Biochemist: The target is an ArsR/SmtB family transcription factor from Gulosibacter: MSNSPALPSPARRGSGFAWPGRVGDEAISADAAAALADALAIVADTARIRILSLLASHDPRPMTVTELTEALGCSQATVSHHLKLLVAAEVVTVERAGNWRLYRPDADALGRLIASVSTHD

The starting binder is a nanobody, numbered sequentially along its chain: QVQLVESGGGLVQPGGSLRLSCAASGFTFSEYDMYWVRQAPGKGPEWLSHMFDILNKTKYTDSVKGRFTISRDNAKNTLYLQMNSLKPDDTAVYYCVAEDWDNPEDTYWGQGTQVTVSS

Predicted complex (target, then binder):
């Protein structure tokens, strides 16, 4: 193992582990569970994680598809498809400046998504 | 050849409703992201609503959320905008836009339809 902190162990069920989407004492509804699952599935992709990391490293300056394409080495069509998924999942925002699309991370939305599956004691 | 033809605009009093239509041809309607965009006099374009071609997802800008509804009829290749509770600030030319995110140069605009909300 590197010098990085180890991830929390799941050795104890429920102890130090928060159930996804729990707020107070209420179990997650079916609709909320579906929305959470859809968002997590969209983020759970190597290229999309790399896009989020690139956007975050350039924040507050937005990035274009061309800039992301150059950084990732994928086709523009591939990057555009990934960006559409991330925008639909609301973890990336798009602003239009003339004919350009400018992309930014929604750090609060991503933070809330990750917090939904994080553990706590 | 891609064509987008908006209709259904007109003069309406505040609090009224209109339904805009956009007849689409020359492309596979379900494979394009579809939008309604409006432009008021002296202002830049405002992108009001987005119907994604994937995930059965729609989005709205805050100024119209709850009042406007985007929908489509695939049998007629027609996009709709139902506009309720209209305000004078909604006065603008309304455009239907088809966008291919994979090929951004393949973005098509209709000619627009005028909506005027006035007493």
């Amino acid at each position: 193992m590197s010098n990085s902190p180890a991830l929390p162990s799941p050795a104890r069920r429920g102890s130090g582990f928060a159930w996804p989407g729990r707020v107070g004492d209420e179990a997650i509804s079916a609709d909320a569970a579906a929305a959470l699952a859809d968002a997590l599935a969209i983020v759970a992709d190597t290229a999309r994680i790399r896009i989020l990391s690139l956007l975050a490293s350039h924040d507050p300056r937005p990035m274009t598809v061309t800039e992301l394409t150059e950084a990732l080495g994928c086709s523009q069509a591939t990057v555009s498809h990934h960006l559409k998924l991330l925008v639909a999942a609301e973890v990336v925002t798009v602003e239009r400046a003339g004919n350009w699309r400018l992309y930014r991370p929604d750090a609060d939305a991503l933070g809330r998504l990750i917090a939904s599956v994080s553990t706590h004691d | 050849q891609v064509q987008l033809v908006e209709s259904g605009g007109g003069l309406v009093q505040p609090g009224g409703s209109l339904r805009l239509s956009c007849a689409a041809s020359g492309f596979t309607f379900s494979e394009y992201d579809m939008y309604w965009v409006r432009q008021a006099p002296g202002k830049g374009p405002e992108w009001l609503s987005h119907m994604f071609d994937i995930l059965n997802k729609t989005k709205y800008t805050d100024s119209v959320k709850g009042r406007f509804t985007i929908s489509r009829d695939n049998a007629k290749n027609t996009l709709y905008l139902q506009m309720n509770s209209l305000k004078p600030d909604d006065t603008a030319v309304y455009y239907c836009v088809a966008e291919d995110w994979d090929n951004p140069e393949d973005t098509y605009w209709g000619q627009g339809t005028q909506v005027t909300v006035s007493s």

How does it sit?

Structural biologist: CDR2 lies against the target's helical K84, L85, V87 and A88. Binder Y35, W47 and E99 meet target R96, while CDR3's W101 reaches between helix and strands. These structures and outcomes come from a prediction model and may not reflect real binding.

Biochemist: Does E31K/D53E/D100P make a better binder? D53 pairs with target K84; the others lack steady contacts.

Structural biologist: No, a far worse one is predicted, with no reliable pose. Proline may constrain CDR3, but the changes can't be separated.

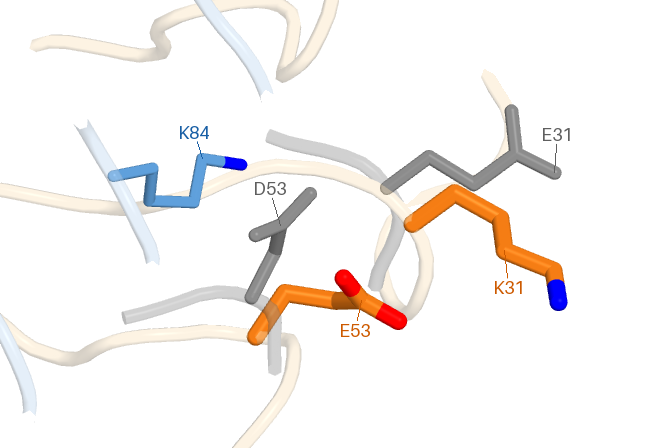
D53E and E31K near target K84, with old side chains gray, new ones orange and target residues blue. Here and below, any dashes link polar atoms that lie close in one sampled model; a bond that most other predictions lack is treated as absent in the text.

Biochemist: Will D33S/Y35K/D102S bind worse? The originals touch target K84, R96 and A77, respectively.

Structural biologist: Yes, far worse in the model, which cannot place it. Losing a salt bridge and putting lysine beside arginine could both contribute.

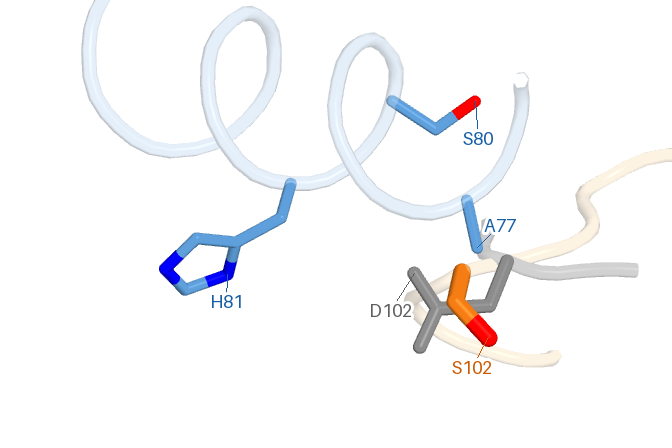
D102S overlaid on the earlier pose, near target A77, S80 and H81.

Biochemist: Would Y35D/L55I/E99D help engagement? Y35 and E99 bond with target R96; L55 rests on L85.

Structural biologist: No, it should hinder it greatly, leaving no dependable pose. The shorter acid at 99 may not reach R96.

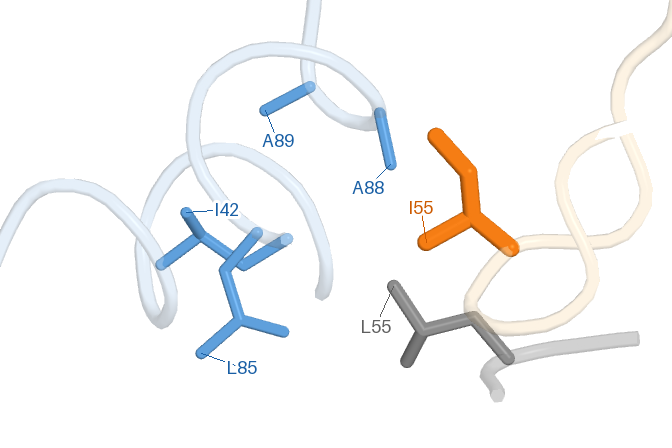
L55I near target I42, L85 and A88.

Biochemist: Is Y35D/F52L/D53S likely to hurt? Besides Y35 and D53, it replaces F52, which covers target K84, V87 and A88.

Structural biologist: Yes, probably severely. No convincing complex forms, perhaps because both ring packing and a salt bridge go.

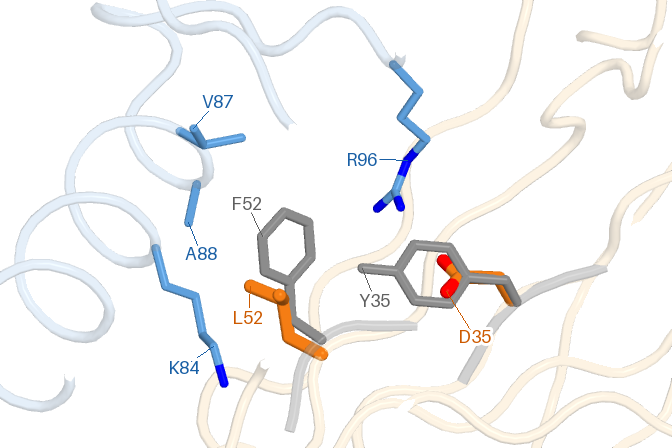
F52L and Y35D overlaid on the earlier pose, near target V87, A88 and R96.

Biochemist: What does D33E/N103Y/P104D do to binding strength? D33 pairs with target K84, N103 has no steady partner, and P104 grazes R101.

Structural biologist: Predicted strength increases, and this becomes the working design. The pose shifts: E33 keeps K84, binder Y103 bonds to R101 through its backbone, and D104 hydrogen-bonds to target V65, T66 and R101. Unlike proline, aspartate offers a backbone NH and a carboxylate, which may explain the gain, though nothing isolates it.

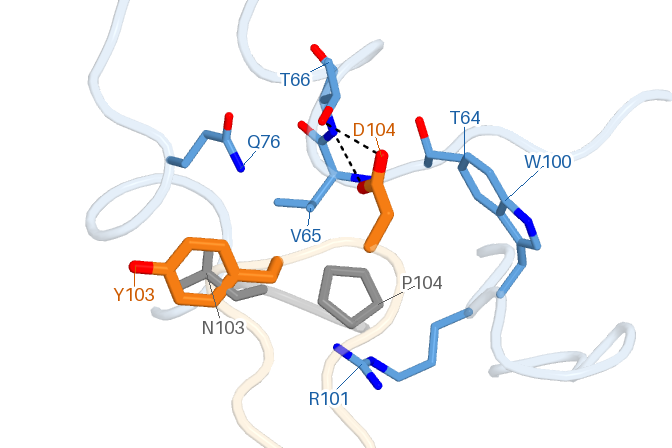
P104D and N103Y near target V65, T66 and R101, with the old binder overlaid on the new pose.

Biochemist: Does L55F/K57F improve on that? Those residues lie against target L85 and A88.

Structural biologist: No, it is predicted far worse, without a settled pose. The rings may crowd the helix.

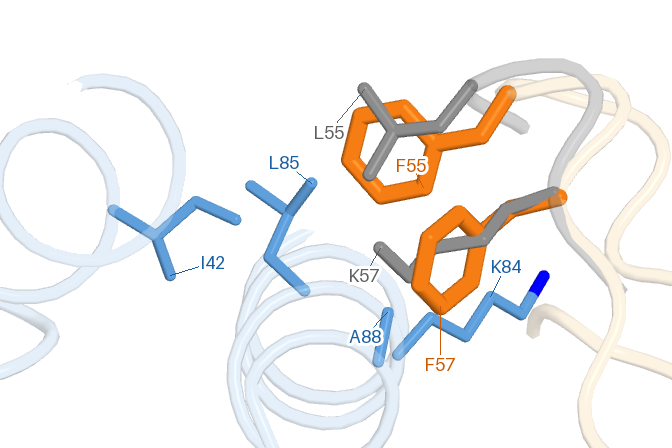
L55F and K57F overlaid on the earlier pose, near target L85 and A88.

Biochemist: Will K57N/D102E/E105N bind worse? K57 touches target A88, D102 now hydrogen-bonds to Q76 and S80, and E105 to W100.

Structural biologist: Yes, far worse by prediction, with no trustworthy placement. Those hydrogen bonds may need precise side-chain reach.

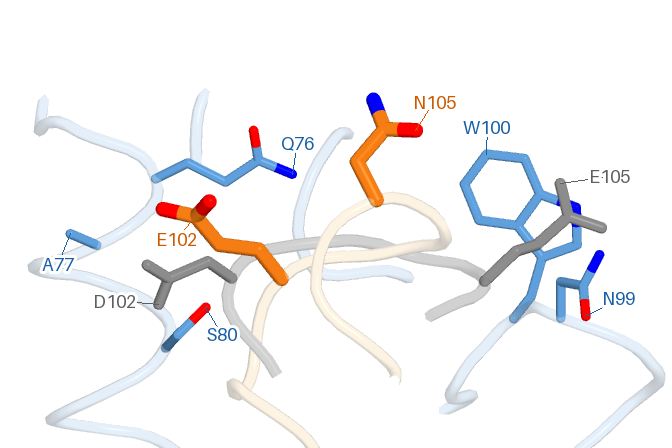
D102E and E105N near target Q76, S80 and W100.

Biochemist: Would F52L/D102N help, altering the contacts with target V87, A88 and S80?

Structural biologist: No, it should hinder engagement badly; the pose becomes uncertain. Asparagine keeps the size, so the lost charge or the lost ring could be responsible.

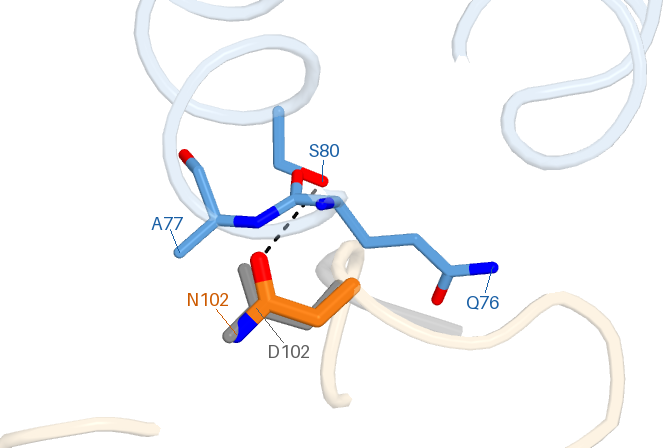
D102N near target Q76, A77 and S80.

Biochemist: Is W101D/D106W likely to hurt? W101 nestles among target K84, V87, V94, R101 and Y103; D106 brushes R101.

Structural biologist: Yes, probably greatly, and no clear pose remains. Aspartate seems too small and polar for the tryptophan's site.

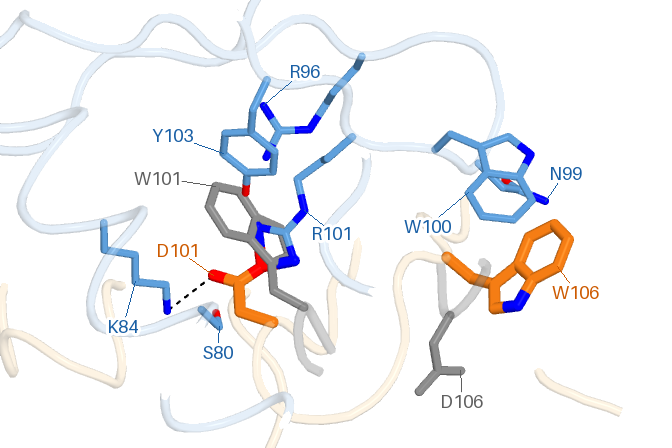
W101D and D106W near target K84, R101 and Y103.

Biochemist: How does L55F/K57W/K59M affect strength? L55 and K57 touch the helix; K59 bonds to target A88's backbone and E90.

Structural biologist: Computed strength falls sharply, with no credible complex. Methionine cannot make those bonds, and the rings add bulk.

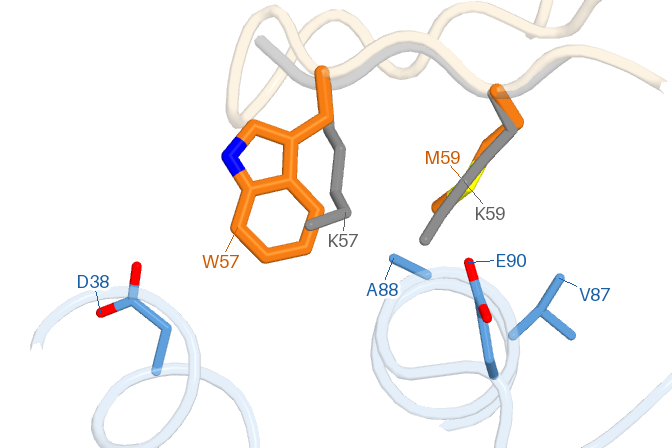
K59M and K57W overlaid on the earlier pose, near target A88 and E90.

Biochemist: Does W101F/D104F make a better binder? W101 packs against target V87 and V94; D104 bonds to V65 and T66.

Structural biologist: No, a far worse one, which the model cannot position. Phenylalanine presumably underfills the first site and cannot replace the carboxylate at the second.

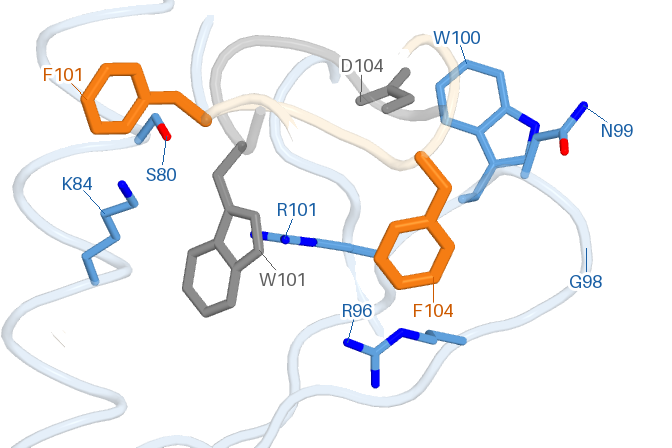
W101F and D104F near target K84, W100 and R101.

Biochemist: Will D104P/E105D bind worse? Those acids hydrogen-bond to target T66 and W100.

Structural biologist: Yes, far worse is expected, with no firm pose. Restoring proline removes the groups D104 bonds with, and aspartate may fall short of W100.

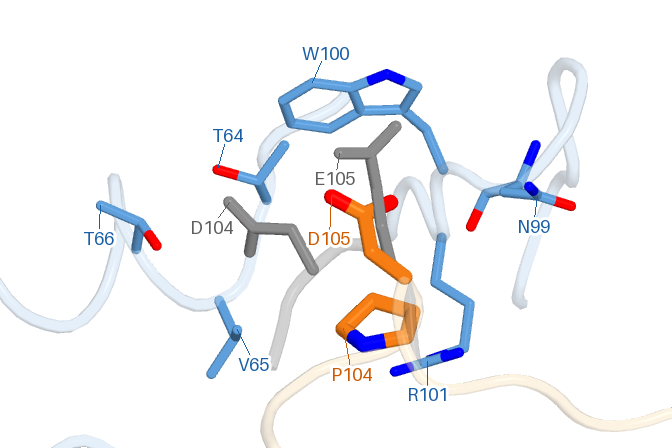
D104P and E105D overlaid on the earlier pose, near target T66, W100 and R101.

Biochemist: Would I54M/L55I help? Both residues touch target L85, and I54 also meets H81 and K84.

Structural biologist: No, it should hinder engagement greatly, leaving placement unresolved. Both stay hydrophobic, so shape may matter.

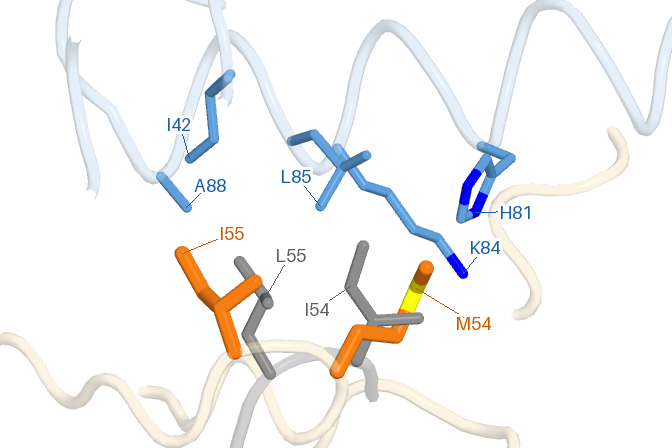
I54M and L55I near target H81, K84 and L85.

Biochemist: Is F52L/L55Y likely to hurt the packing on target L85, V87 and A88?

Structural biologist: Yes, the predicted interaction suffers badly and lacks a reliable pose. A ring at 55 apparently cannot compensate for losing one at 52.

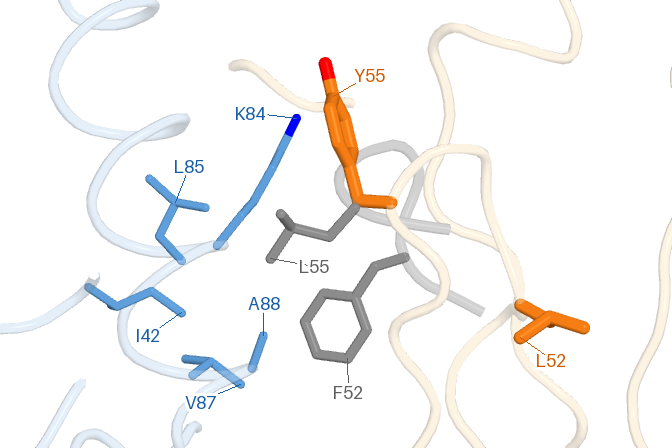
L55Y and F52L overlaid on the earlier pose, near target L85, V87 and A88.

Biochemist: What is the impact of D53N/I54V? D53 salt-bridges target K84, and I54 spans H81, K84 and L85.

Structural biologist: Predicted strength increases, so both carry forward. N53 hydrogen-bonds to K84, suggesting its charge is dispensable, and V54 keeps K84 and L85. The H81 contact goes, as does binder K59's hold on A88, so contacts don't explain the gain.

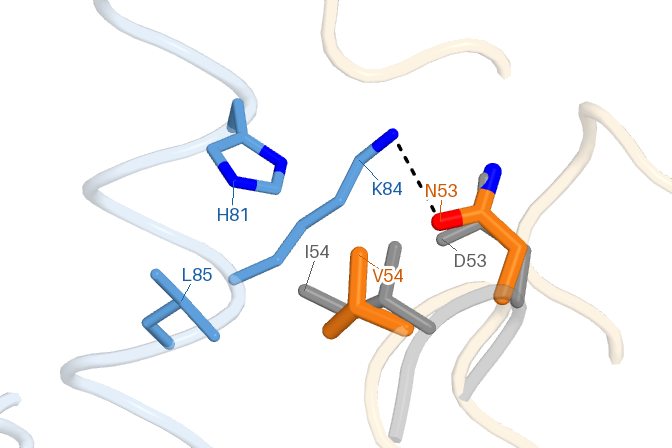
I54V and D53N near target H81, K84 and L85.

Biochemist: Does Y103E/E105V improve the working design? Binder Y103's backbone bonds to target R101; E105 touches N99 and hydrogen-bonds to W100.

Structural biologist: No, it is predicted worse. E103 keeps the backbone bond and V105 the packing, but the hydrogen bond to W100 disappears, a plausible cause.

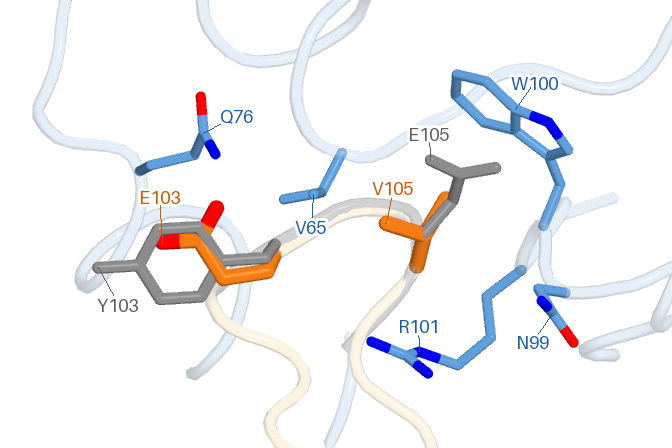
E105V and Y103E near target N99, W100 and R101.

Biochemist: Will F52L/D100S bind worse? F52 covers target V87 and A88; D100's backbone now bonds to R101.

Structural biologist: Yes, far worse in the model, with no dependable pose. Every variant containing F52L has fared this way, suggesting the ring matters, though it never changes alone.

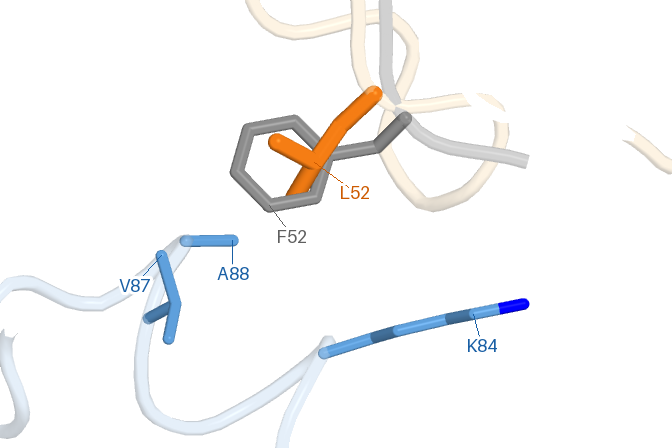
F52L near target K84, V87 and A88.

Biochemist: Would V54L/D100A help? V54 touches target K84 and L85, and D100 has that backbone bond.

Structural biologist: No, it should hinder engagement greatly; no convincing pose emerges. Position 54 may prefer beta-branching, or aspartate may support CDR3's shape.

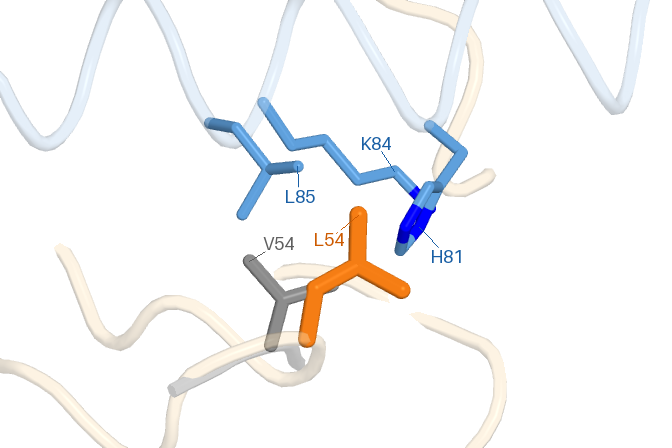
V54L overlaid on the earlier pose, near target H81, K84 and L85.

Biochemist: Is Y35V/D106Q likely to hurt? Y35 hydrogen-bonds to target R96, and D106 only skims R101.

Structural biologist: No, it should actually help, and both are kept. V35 scarcely reaches R96, but binder E99 now packs against it. Q106 gains a backbone bond to R101, while binder T107 and W109 bond to target N99. CDR3 may settle more closely, though neither change can take sole credit.

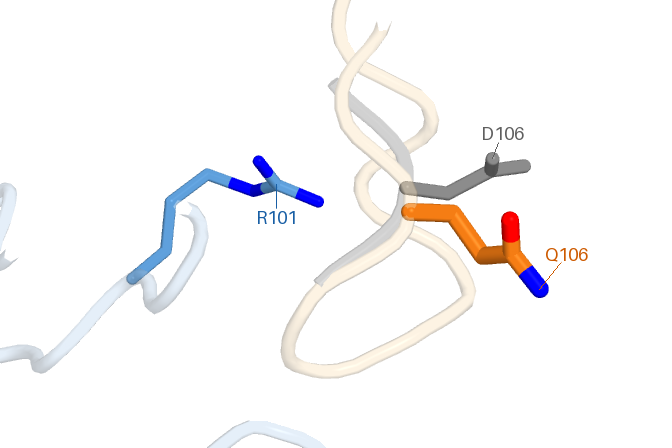
D106Q near target R101.

Biochemist: Which design is best overall?

Structural biologist: D33E/Y35V/D53N/I54V/N103Y/P104D/D106Q, predicted to be far better than the start, with a confident interface: QVQLVESGGGLVQPGGSLRLSCAASGFTFSEYEMVWVRQAPGKGPEWLSHMFNVLNKTKYTDSVKGRFTISRDNAKNTLYLQMNSLKPDDTAVYYCVAEDWDYDEQTYWGQGTQVTVSS

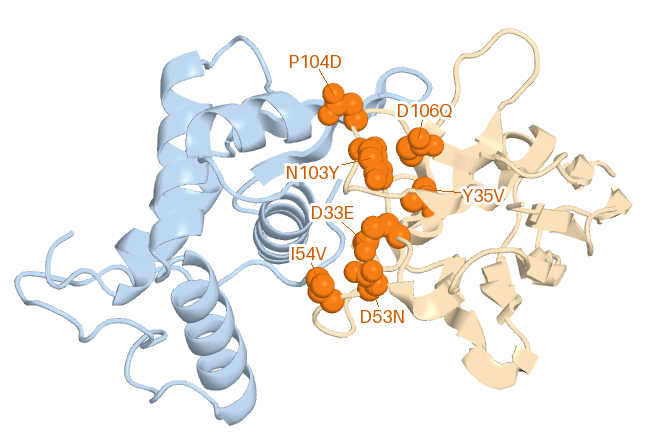
The final complex, target pale blue and binder pale orange, with changed side chains as orange spheres.

Biochemist: So what does this target want?

Structural biologist: The predictions favor hydrophobic packing on its K84–A88 helical face, from binder F52, a beta-branched residue at 54, L55 and a large W101. They favor acids at binder 33 and 99, facing target K84 and R96. CDR3 should offer backbone bonds to target R101, with D102 reaching S80, D104 reaching V65 and T66, and E105 reaching W100.

They disfavor variants with rings at 55 or 57, charge at 35, smaller residues at 52 or 101, or replacements of the acids at 99, 100, 102, 104 and 105. Because changes always come in groups, each individual preference remains an inference.